The target is a HigA family addiction module antidote protein from an Omnitrophica bacterium: MNEKMHPGELLLEELLERGYIPNDFAEQFGLDPQVVLDLCKKESSIDSDLADKLAASLGTSSALWMNLQKSFDEKRMPGDIGC

The starting design is a 91-residue helical minibinder: SAAAAAAASEEDADFMMEFLDLIQKFRKIKKSPKEKGKKEILKALRKELPKKLKKIIEKGILERFLKSYSPRIRKRIERRVKEIMKELKAQ

The two are predicted to dock like this:
């Protein structure tokens, strides 16, 4: 991921590609529907617990989600400017 | 104001999530060979989904929703919406 996008952008893209909606995806994989919706709307952040659950649900690594979150947080912090 | 812009963006996201919910229902029922009333449900969804999309486009909701995403993600979401509409017209 070369862009500093919110991790919820990738989540929404993946759900659309797989034919899931956020609420139904959350129910199917035992996730909190509100958390999934907030992520897709870019209104919340991913912690390690959520990253693990997303990785298990989507067949990705947890590091994928954590790295996206860190990269997005760096956009807000000096690291975004090459800190 | 930034607060007003954030509130409008949140309302747009809610409309889009409702639209996506209907798309997913359509796809699930279409894939299910044993769904009772499948033909009637699909017929209703084929009528409702274009109406929702027309509303989303006419109110500028789709454009505003996609503006908050990177151009790469925007293009992928737009492509998926077009594919779903094609599926709705096809048997």
């Amino acid at each position: 991921m070369n862009e500093k996008m919110h991790p919820g952008e990738l989540l929404l893209e993946e759900l659309l590609e797989r034919g899931y909606i956020p609420n139904d995806f959350a129910e199917q994989f035992g996730l909190d529907p509100q958390v999934v919706l907030d992520l897709c709307k870019k209104e919340s952040s991913i912690d390690s617990d959520l990253a693990d659950k997303l990785a298990a649900s989507l067949g990705t690594s947890s590091a994928l989600w954590m790295n996206l979150q860190k990269s997005f947080d760096e956009k807000r912090m000096p690291g975004d400017i090459g800190c | 104001s930034a607060a007003a812009a954030a509130a409008a963006s949140e309302e747009d996201a809610d409309f889009m999530m409702e639209f996506l919910d209907l798309i997913q229902k359509f796809r699930k029922i279409k894939k299910s060979p044993k769904e009772k009333g499948k033909k009637e449900i699909l017929k209703a969804l084929r009528k409702e989904l274009p109406k929702k999309l027309k509303k989303i486009i006419e109110k500028g909701i789709l454009e505003r929703f996609l503006k908050s995403y990177s151009p790469r993600i925007r293009k992928r979401i737009e492509r998926r919406v077009k594919e779903i509409m094609k599926e709705l017209k096809a048997q």

The site on the target mixes hydrophobic residues, including L12, L16, I21, P22 and L37, with acidic ones such as E9, E13 and E17. It also takes in N23 and D24, and the stretch from C40 through K41 and K42 to E43. All structures and binding effects here are computed predictions, and none was measured in an experiment. Each mutant is made from, and compared with, the best design so far, called the template.

## Mutant 1: Q24->L

Q24->L, in the binder's first helix, is favored by the calculation and gives us a new template. The starting design cannot be placed on the target with confidence, so there are no old contacts to compare. The leucine sits against target L16, G19 and I21, a largely nonpolar patch that probably suits it better than it suits a polar amide.

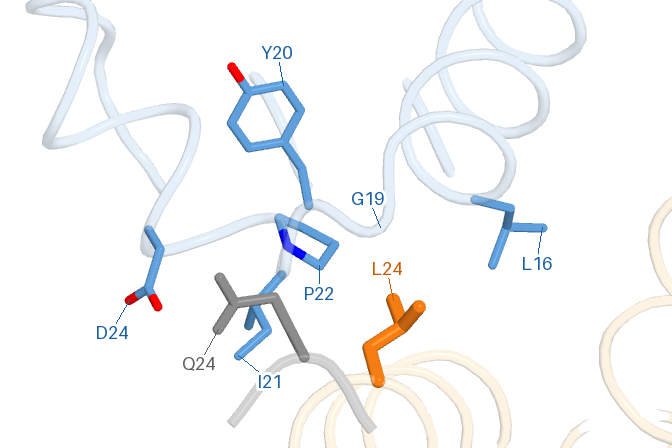
Binder Q24->L near target L16, G19, Y20, I21, P22 and D24, with the old side chain gray, the new one orange and the target's residues blue. In every panel, a dashed line is a polar contact in that particular model; some don't hold up in repeat predictions, and the text doesn't count them.

## Mutant 2: L20->I and I23->M

Together, the first-helix swaps L20->I and I23->M are expected to help, and both are kept. Binder L20 rests on target L12 and L16, whereas isoleucine only grazes them. Position 23 goes from no stable contact to a light touch on target L16.

Elsewhere, binder K25 meets target I21, binder I73 shifts from target M5 to L12, binder R76 moves from target E13 to E17, and binder I77 leaves target L12. The benefit may come from this reseating of the helices, but neither swap can be credited alone.

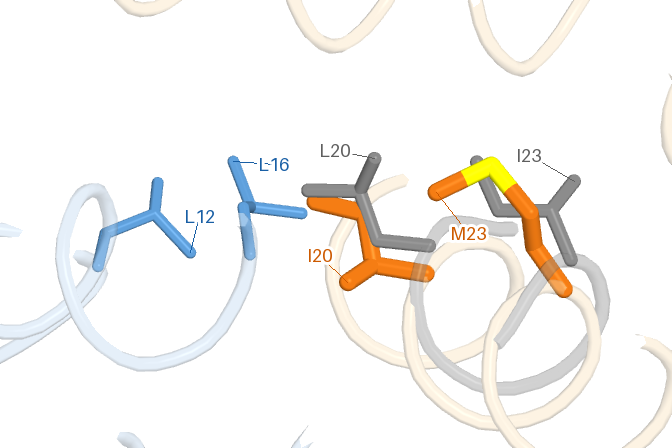
Binder L20->I and I23->M beside target L12 and L16.

## Mutant 3: D21->Q

With D21->Q in the first helix, the mutant outperforms the template in silico and replaces it. Aspartate only skims target I21, P22 and N23. Glutamine settles against them and forms a hydrogen bond to the N23 backbone. Its extra reach and neutral amide seem to be worth more than a possible new repulsion between binder D14 and target E43.

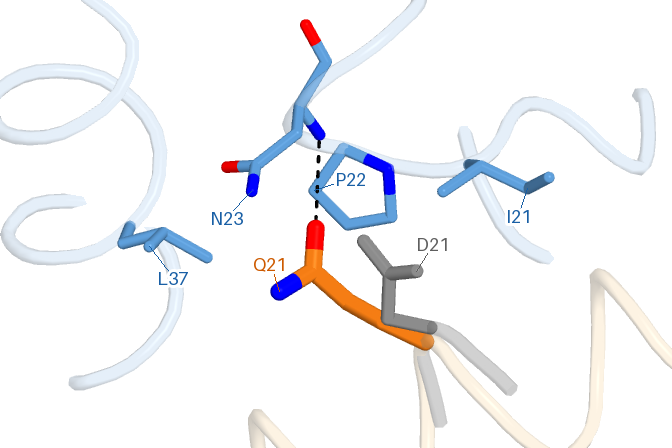
Binder D21->Q with target I21, P22, N23 and L37.

## Mutant 4: A13->S and Q21->R

The combination of A13->S and Q21->R, both in the first helix, is predicted to be damaging and is dropped. Binder position 13 leans on target K41 either way. Arginine, however, loses glutamine's hydrogen bond and its contact with target P22, and only brushes I21 and N23. That makes Q21->R the likelier cause, though it is not tested separately.

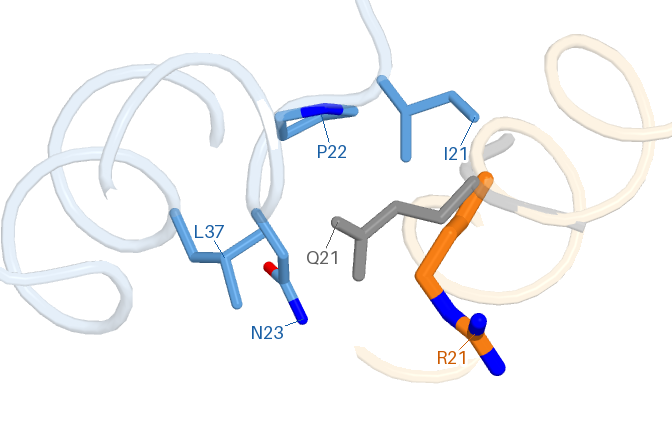
Binder Q21->R with target I21, P22, N23 and L37.

## Mutant 5: M17->Y and F65->Y

Pairing M17->Y in the first helix with F65->Y in the third is strongly disfavored by the calculation, so the template stands. Methionine lies against target L37, C40 and K41. Tyrosine trades K41 for P22, and binder Q21 loses its hold on target I21. Position 65 makes only glancing contact with target L12 before and after. A rigid ring may fit poorly where flexible methionine sits, but the swaps' effects cannot be separated.

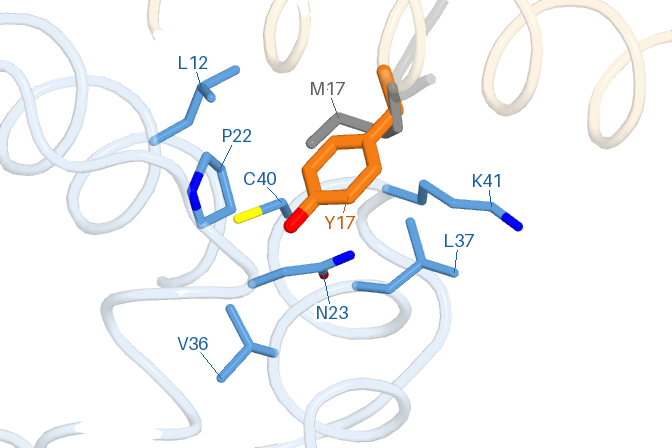
Binder M17->Y among target L12, P22, N23, V36, L37, C40 and K41.

## Mutant 6: I73->V and R80->N

In the fourth helix, I73->V plus R80->N is predicted to be advantageous, and both swaps enter the template. Isoleucine contacts target E13, while the smaller valine contacts E9 as well. Binder S70 gains a hydrogen bond to target E9, and binder D14 is no longer close to target E43. Position 80 stays in faint contact with target L16. Less bulk may let this region settle against E9, although the credit belongs to the pair.

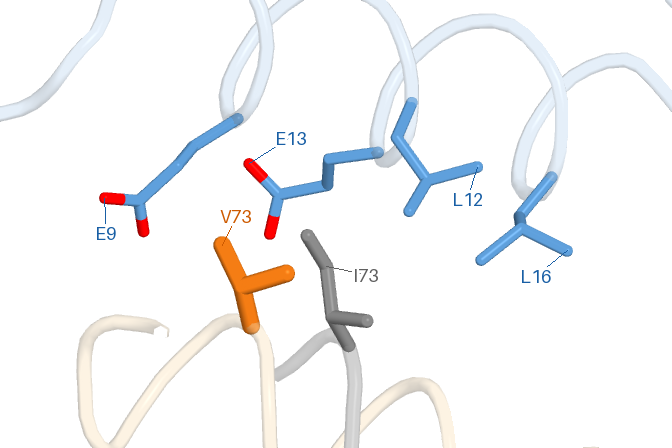
Binder I73->V facing target E9, L12, E13 and L16.

## Mutant 7: Q21->N

Q21->N underperforms in silico and is set aside. In the template, glutamine fits against target I21, P22 and N23 and hydrogen-bonds to both the backbone and side chain of N23. Asparagine loses those bonds and just grazes I21 and P22. It carries the same amide on a chain one carbon shorter, which suggests that the amide needs glutamine's reach to be useful.

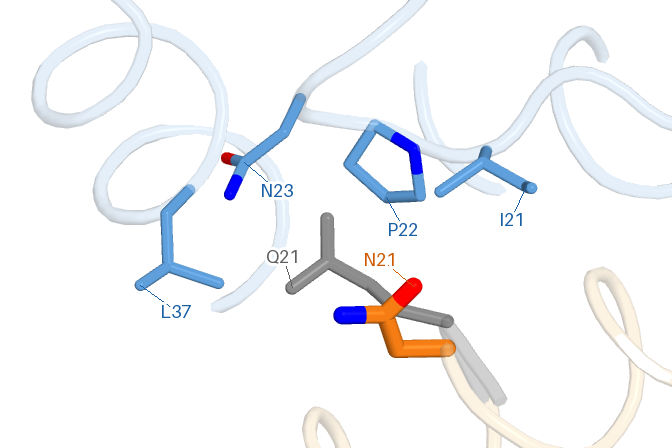
Binder Q21->N with target I21, P22, N23 and L37.

## Mutant 8: E11->A

The calculation is essentially indifferent to E11->A, and the template is unchanged. Neither residue at this first-helix position has a lasting contact with the target, which probably explains why the charge is dispensable. Binder M17 loses contact with target L12 at no apparent cost.

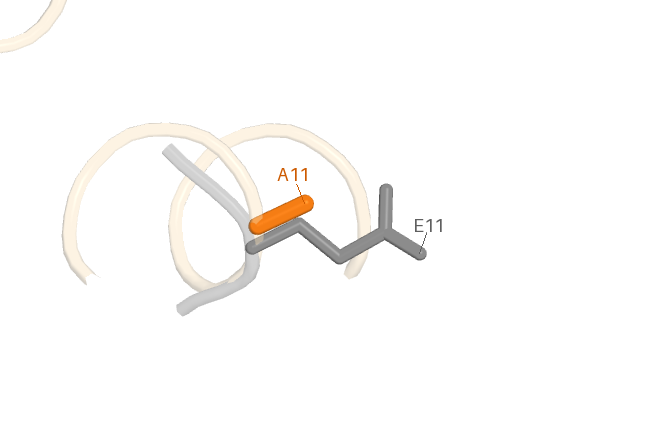
Binder E11->A, with no target residue close enough to be drawn.

## Mutant 9: R76->H

R76->H, in the fourth helix, is predicted to be tolerated, but brings no clear gain and is not kept. Arginine lies against target E13 and forms a salt bridge with it. Histidine contacts and hydrogen-bonds to both E13 and E17, so one polar arrangement seems to stand in for another.

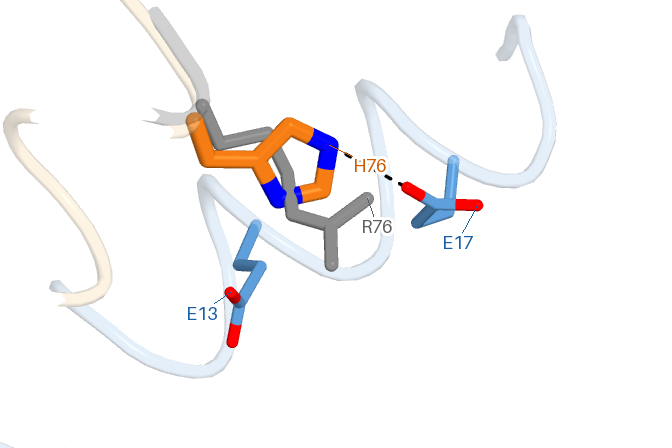
Binder R76->H beside target E13 and E17.

## Mutant 10: E10->D

E10->D is expected neither to help nor to hurt, so the first helix keeps its glutamate. Both side chains put a negative charge near target E43. Shortening the acid presumably leaves any repulsion much as it was.

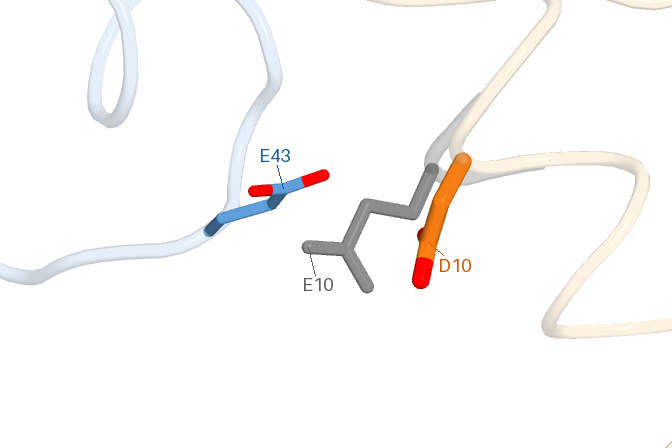
Binder E10->D near target E43.

## Mutant 11: Q21->T and Y69->W

A mutant carrying Q21->T and Y69->W runs about level with the template in silico and is not adopted. Threonine gives up the hydrogen bonds to target N23 and only skims I21 and P22. In the loop before the binder's fourth helix, tryptophan keeps tyrosine's contacts with target E9, L12 and K42 but loses its hydrogen bond to the C40 backbone.

These losses do not explain a neutral result. The larger ring, or a new contact between binder I20 and target L12, might compensate.

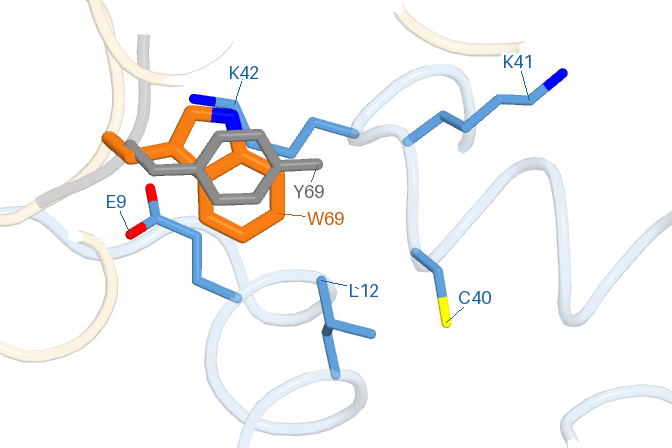
Binder Y69->W among target E9, L12, C40, K41 and K42.

## Mutant 12: E10->A and V73->F

E10->A with V73->F makes little predicted difference, and neither is carried forward. Alanine removes the negative charge near target E43 and touches that residue lightly. Phenylalanine adds target L12 and L16 to valine's contacts with E9 and E13, while binder Y69 loses L12. The new ring may be partly taking over surface that was already covered.

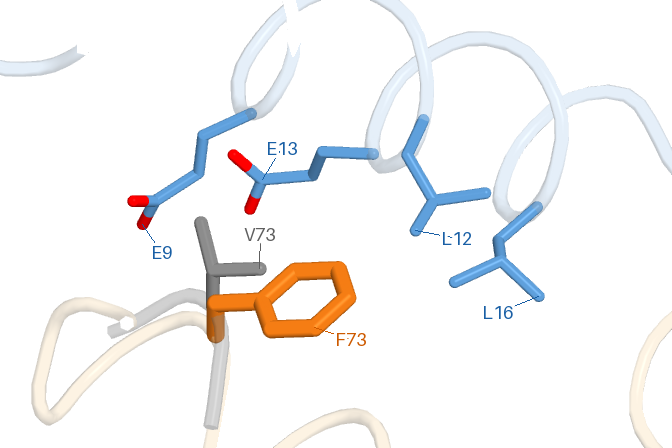
Binder V73->F facing target E9, L12, E13 and L16.

## Mutant 13: E10->Q and K28->A

The first-helix swaps E10->Q and K28->A are predicted to be neutral together, leaving the template in place. Glutamine replaces the like-charge pairing with a hydrogen bond to target E43. Alanine drops lysine's marginal contacts with target I21 and D24. The effects could cancel, or both could simply be small.

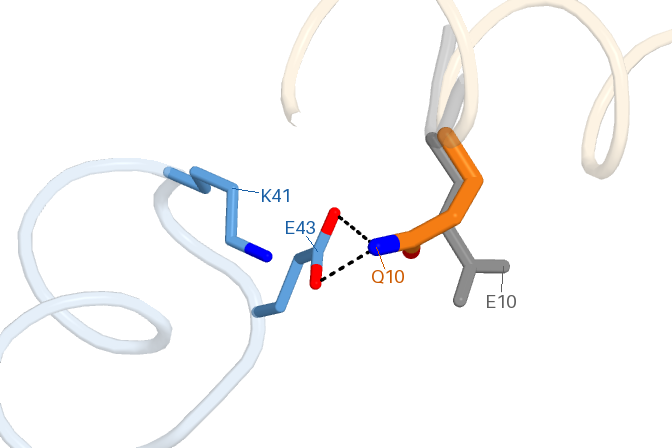
Binder E10->Q near target K41 and E43.

## Mutant 14: L24->I

L24->I roughly matches the template in silico, so leucine stays. Isoleucine covers the same target residues, L16, G19 and I21, and adds Y20. Meanwhile, target L12 gains contact with binder I20 and loses it with binder Y69. The patch appears to accept either branching pattern in a hydrophobic side chain of this size.

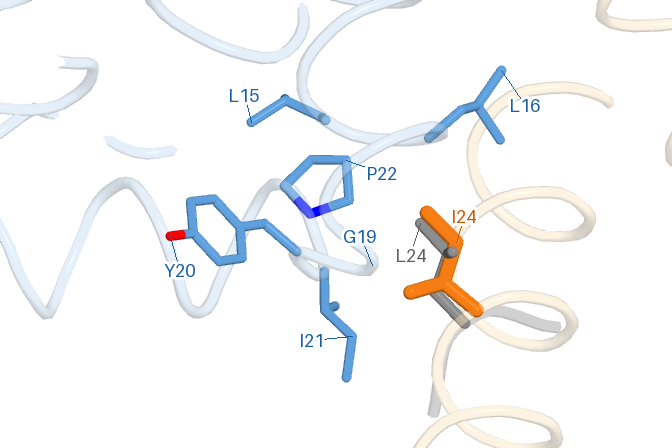
Binder L24->I with target L15, L16, G19, Y20, I21 and P22.

## Mutant 15: R76->K

The calculation shows no real preference for R76->K, and arginine remains. Lysine preserves the salt bridge to target E13, forms another with E17 and rests against L16. Salt bridges on a protein surface compete with water, which may be why adding one brings no evident benefit.

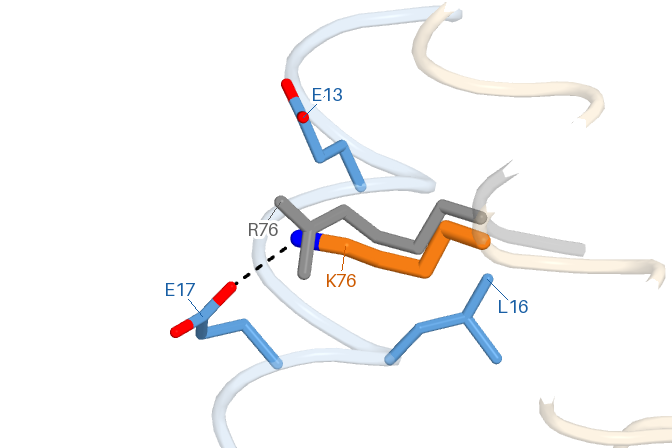
Binder R76->K beside target E13, L16 and E17.

## Mutant 16: D14->W

D14->W, in the first helix, is predicted to be tolerated without improving on the template, and is not kept. Aspartate forms a salt bridge with target K41, whereas tryptophan hardly meets that residue. The bridge therefore looks dispensable.

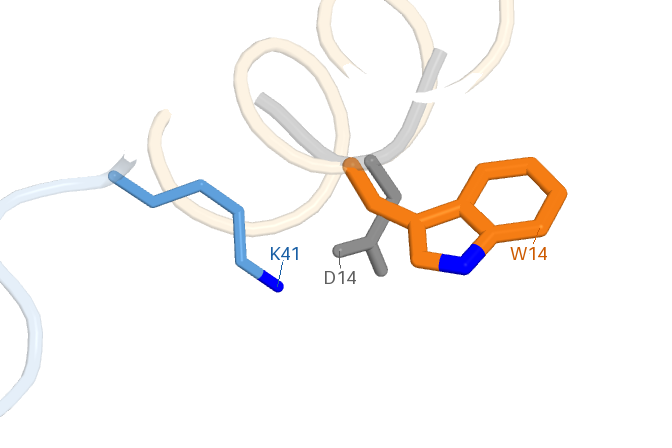
Binder D14->W next to target K41.

## Mutant 17: R76->F

R76->F is expected to hurt and is discarded. Phenylalanine lies against target L16, abandoning the salt bridge to E13. Although binder V73 also gains L16, binder M17 loses target L37, binder L24 loses target G19, and binder S68 loses a hydrogen bond to target K42. Since histidine and lysine are both tolerated in the calculation, this position seems to need a polar partner for the target's glutamates.

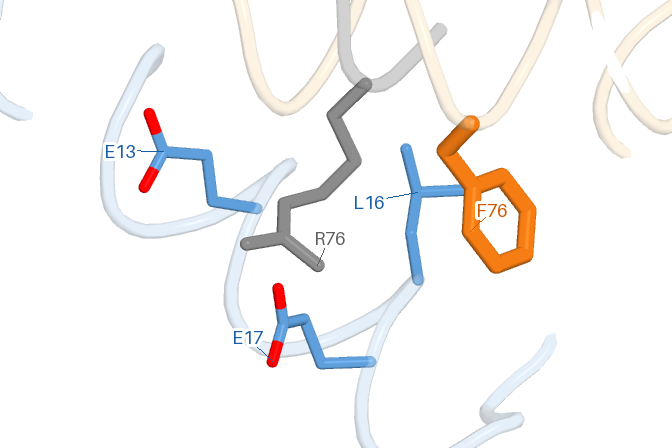
Binder R76->F beside target E13, L16 and E17.

## Mutant 18: K25->R

K25->R leaves predicted binding about where it was, so the template keeps its lysine. Both residues rest on target I21 from the first helix, and arginine adds a salt bridge to target D24. Once again, an extra charge pair seems to count for little.

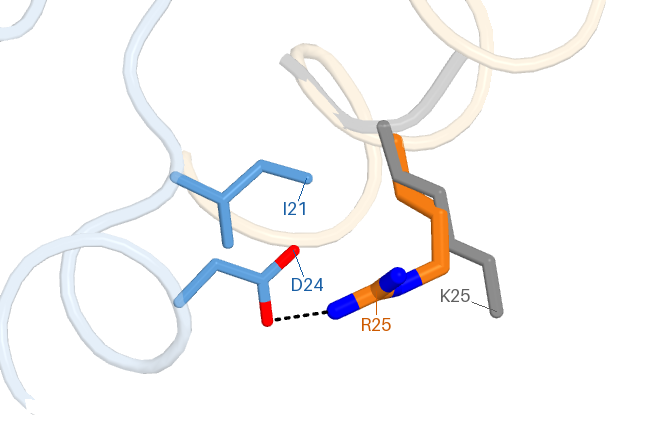
Binder K25->R with target I21 and D24.

## The final design

The best design overall is mutant 6: SAAAAAAASEEDADFMMEFIQLMLKFRKIKKSPKEKGKKEILKALRKELPKKLKKIIEKGILERFLKSYSPRVRKRIERNVKEIMKELKAQ

It carries L20->I, D21->Q, I23->M, Q24->L, I73->V and R80->N. It far outperforms the starting design in silico, and its interface is predicted with confidence.

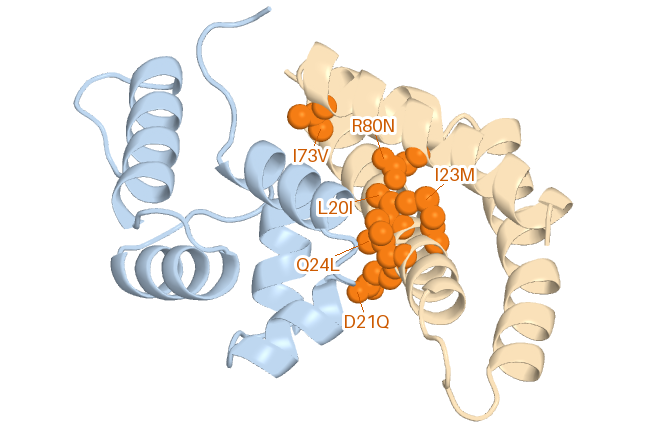
The whole final complex, with the target pale blue, the binder pale orange and side chains that differ from the start as orange spheres.

## What this target wants

Along the binder's first helix, the predictions favor leucine or isoleucine at position 24, covering target L16, G19 and I21. They favor glutamine at 21, long enough to lie along target I21 and P22 and hydrogen-bond to N23. Methionine at 17 supplies flexible hydrophobic contact with target L37, C40 and K41.

The rest of the modelled interface comes mainly from binder positions 68 to 76. Binder S68 and S70 hydrogen-bond to target K42 and E9, respectively, and an aromatic ring at 69 lies against target E9, L12 and K42. Binder R72, V73 and R76 gather around target E13. Valine at 73 is favored in combination with R80->N, though a larger residue can also fit, and arginine, lysine and histidine all serve at 76.

The predictions argue against phenylalanine at 76, aspartate or asparagine at 21, Q21->R paired with A13->S, and especially M17->Y paired with F65->Y. Binder positions 10, 11, 14, 25 and 28 accept the swaps tried with little computed effect. Overall, the calculation favors covering the hydrophobic patch and giving polar groups the reach to meet their partners, while extra salt bridges bring no clear gain.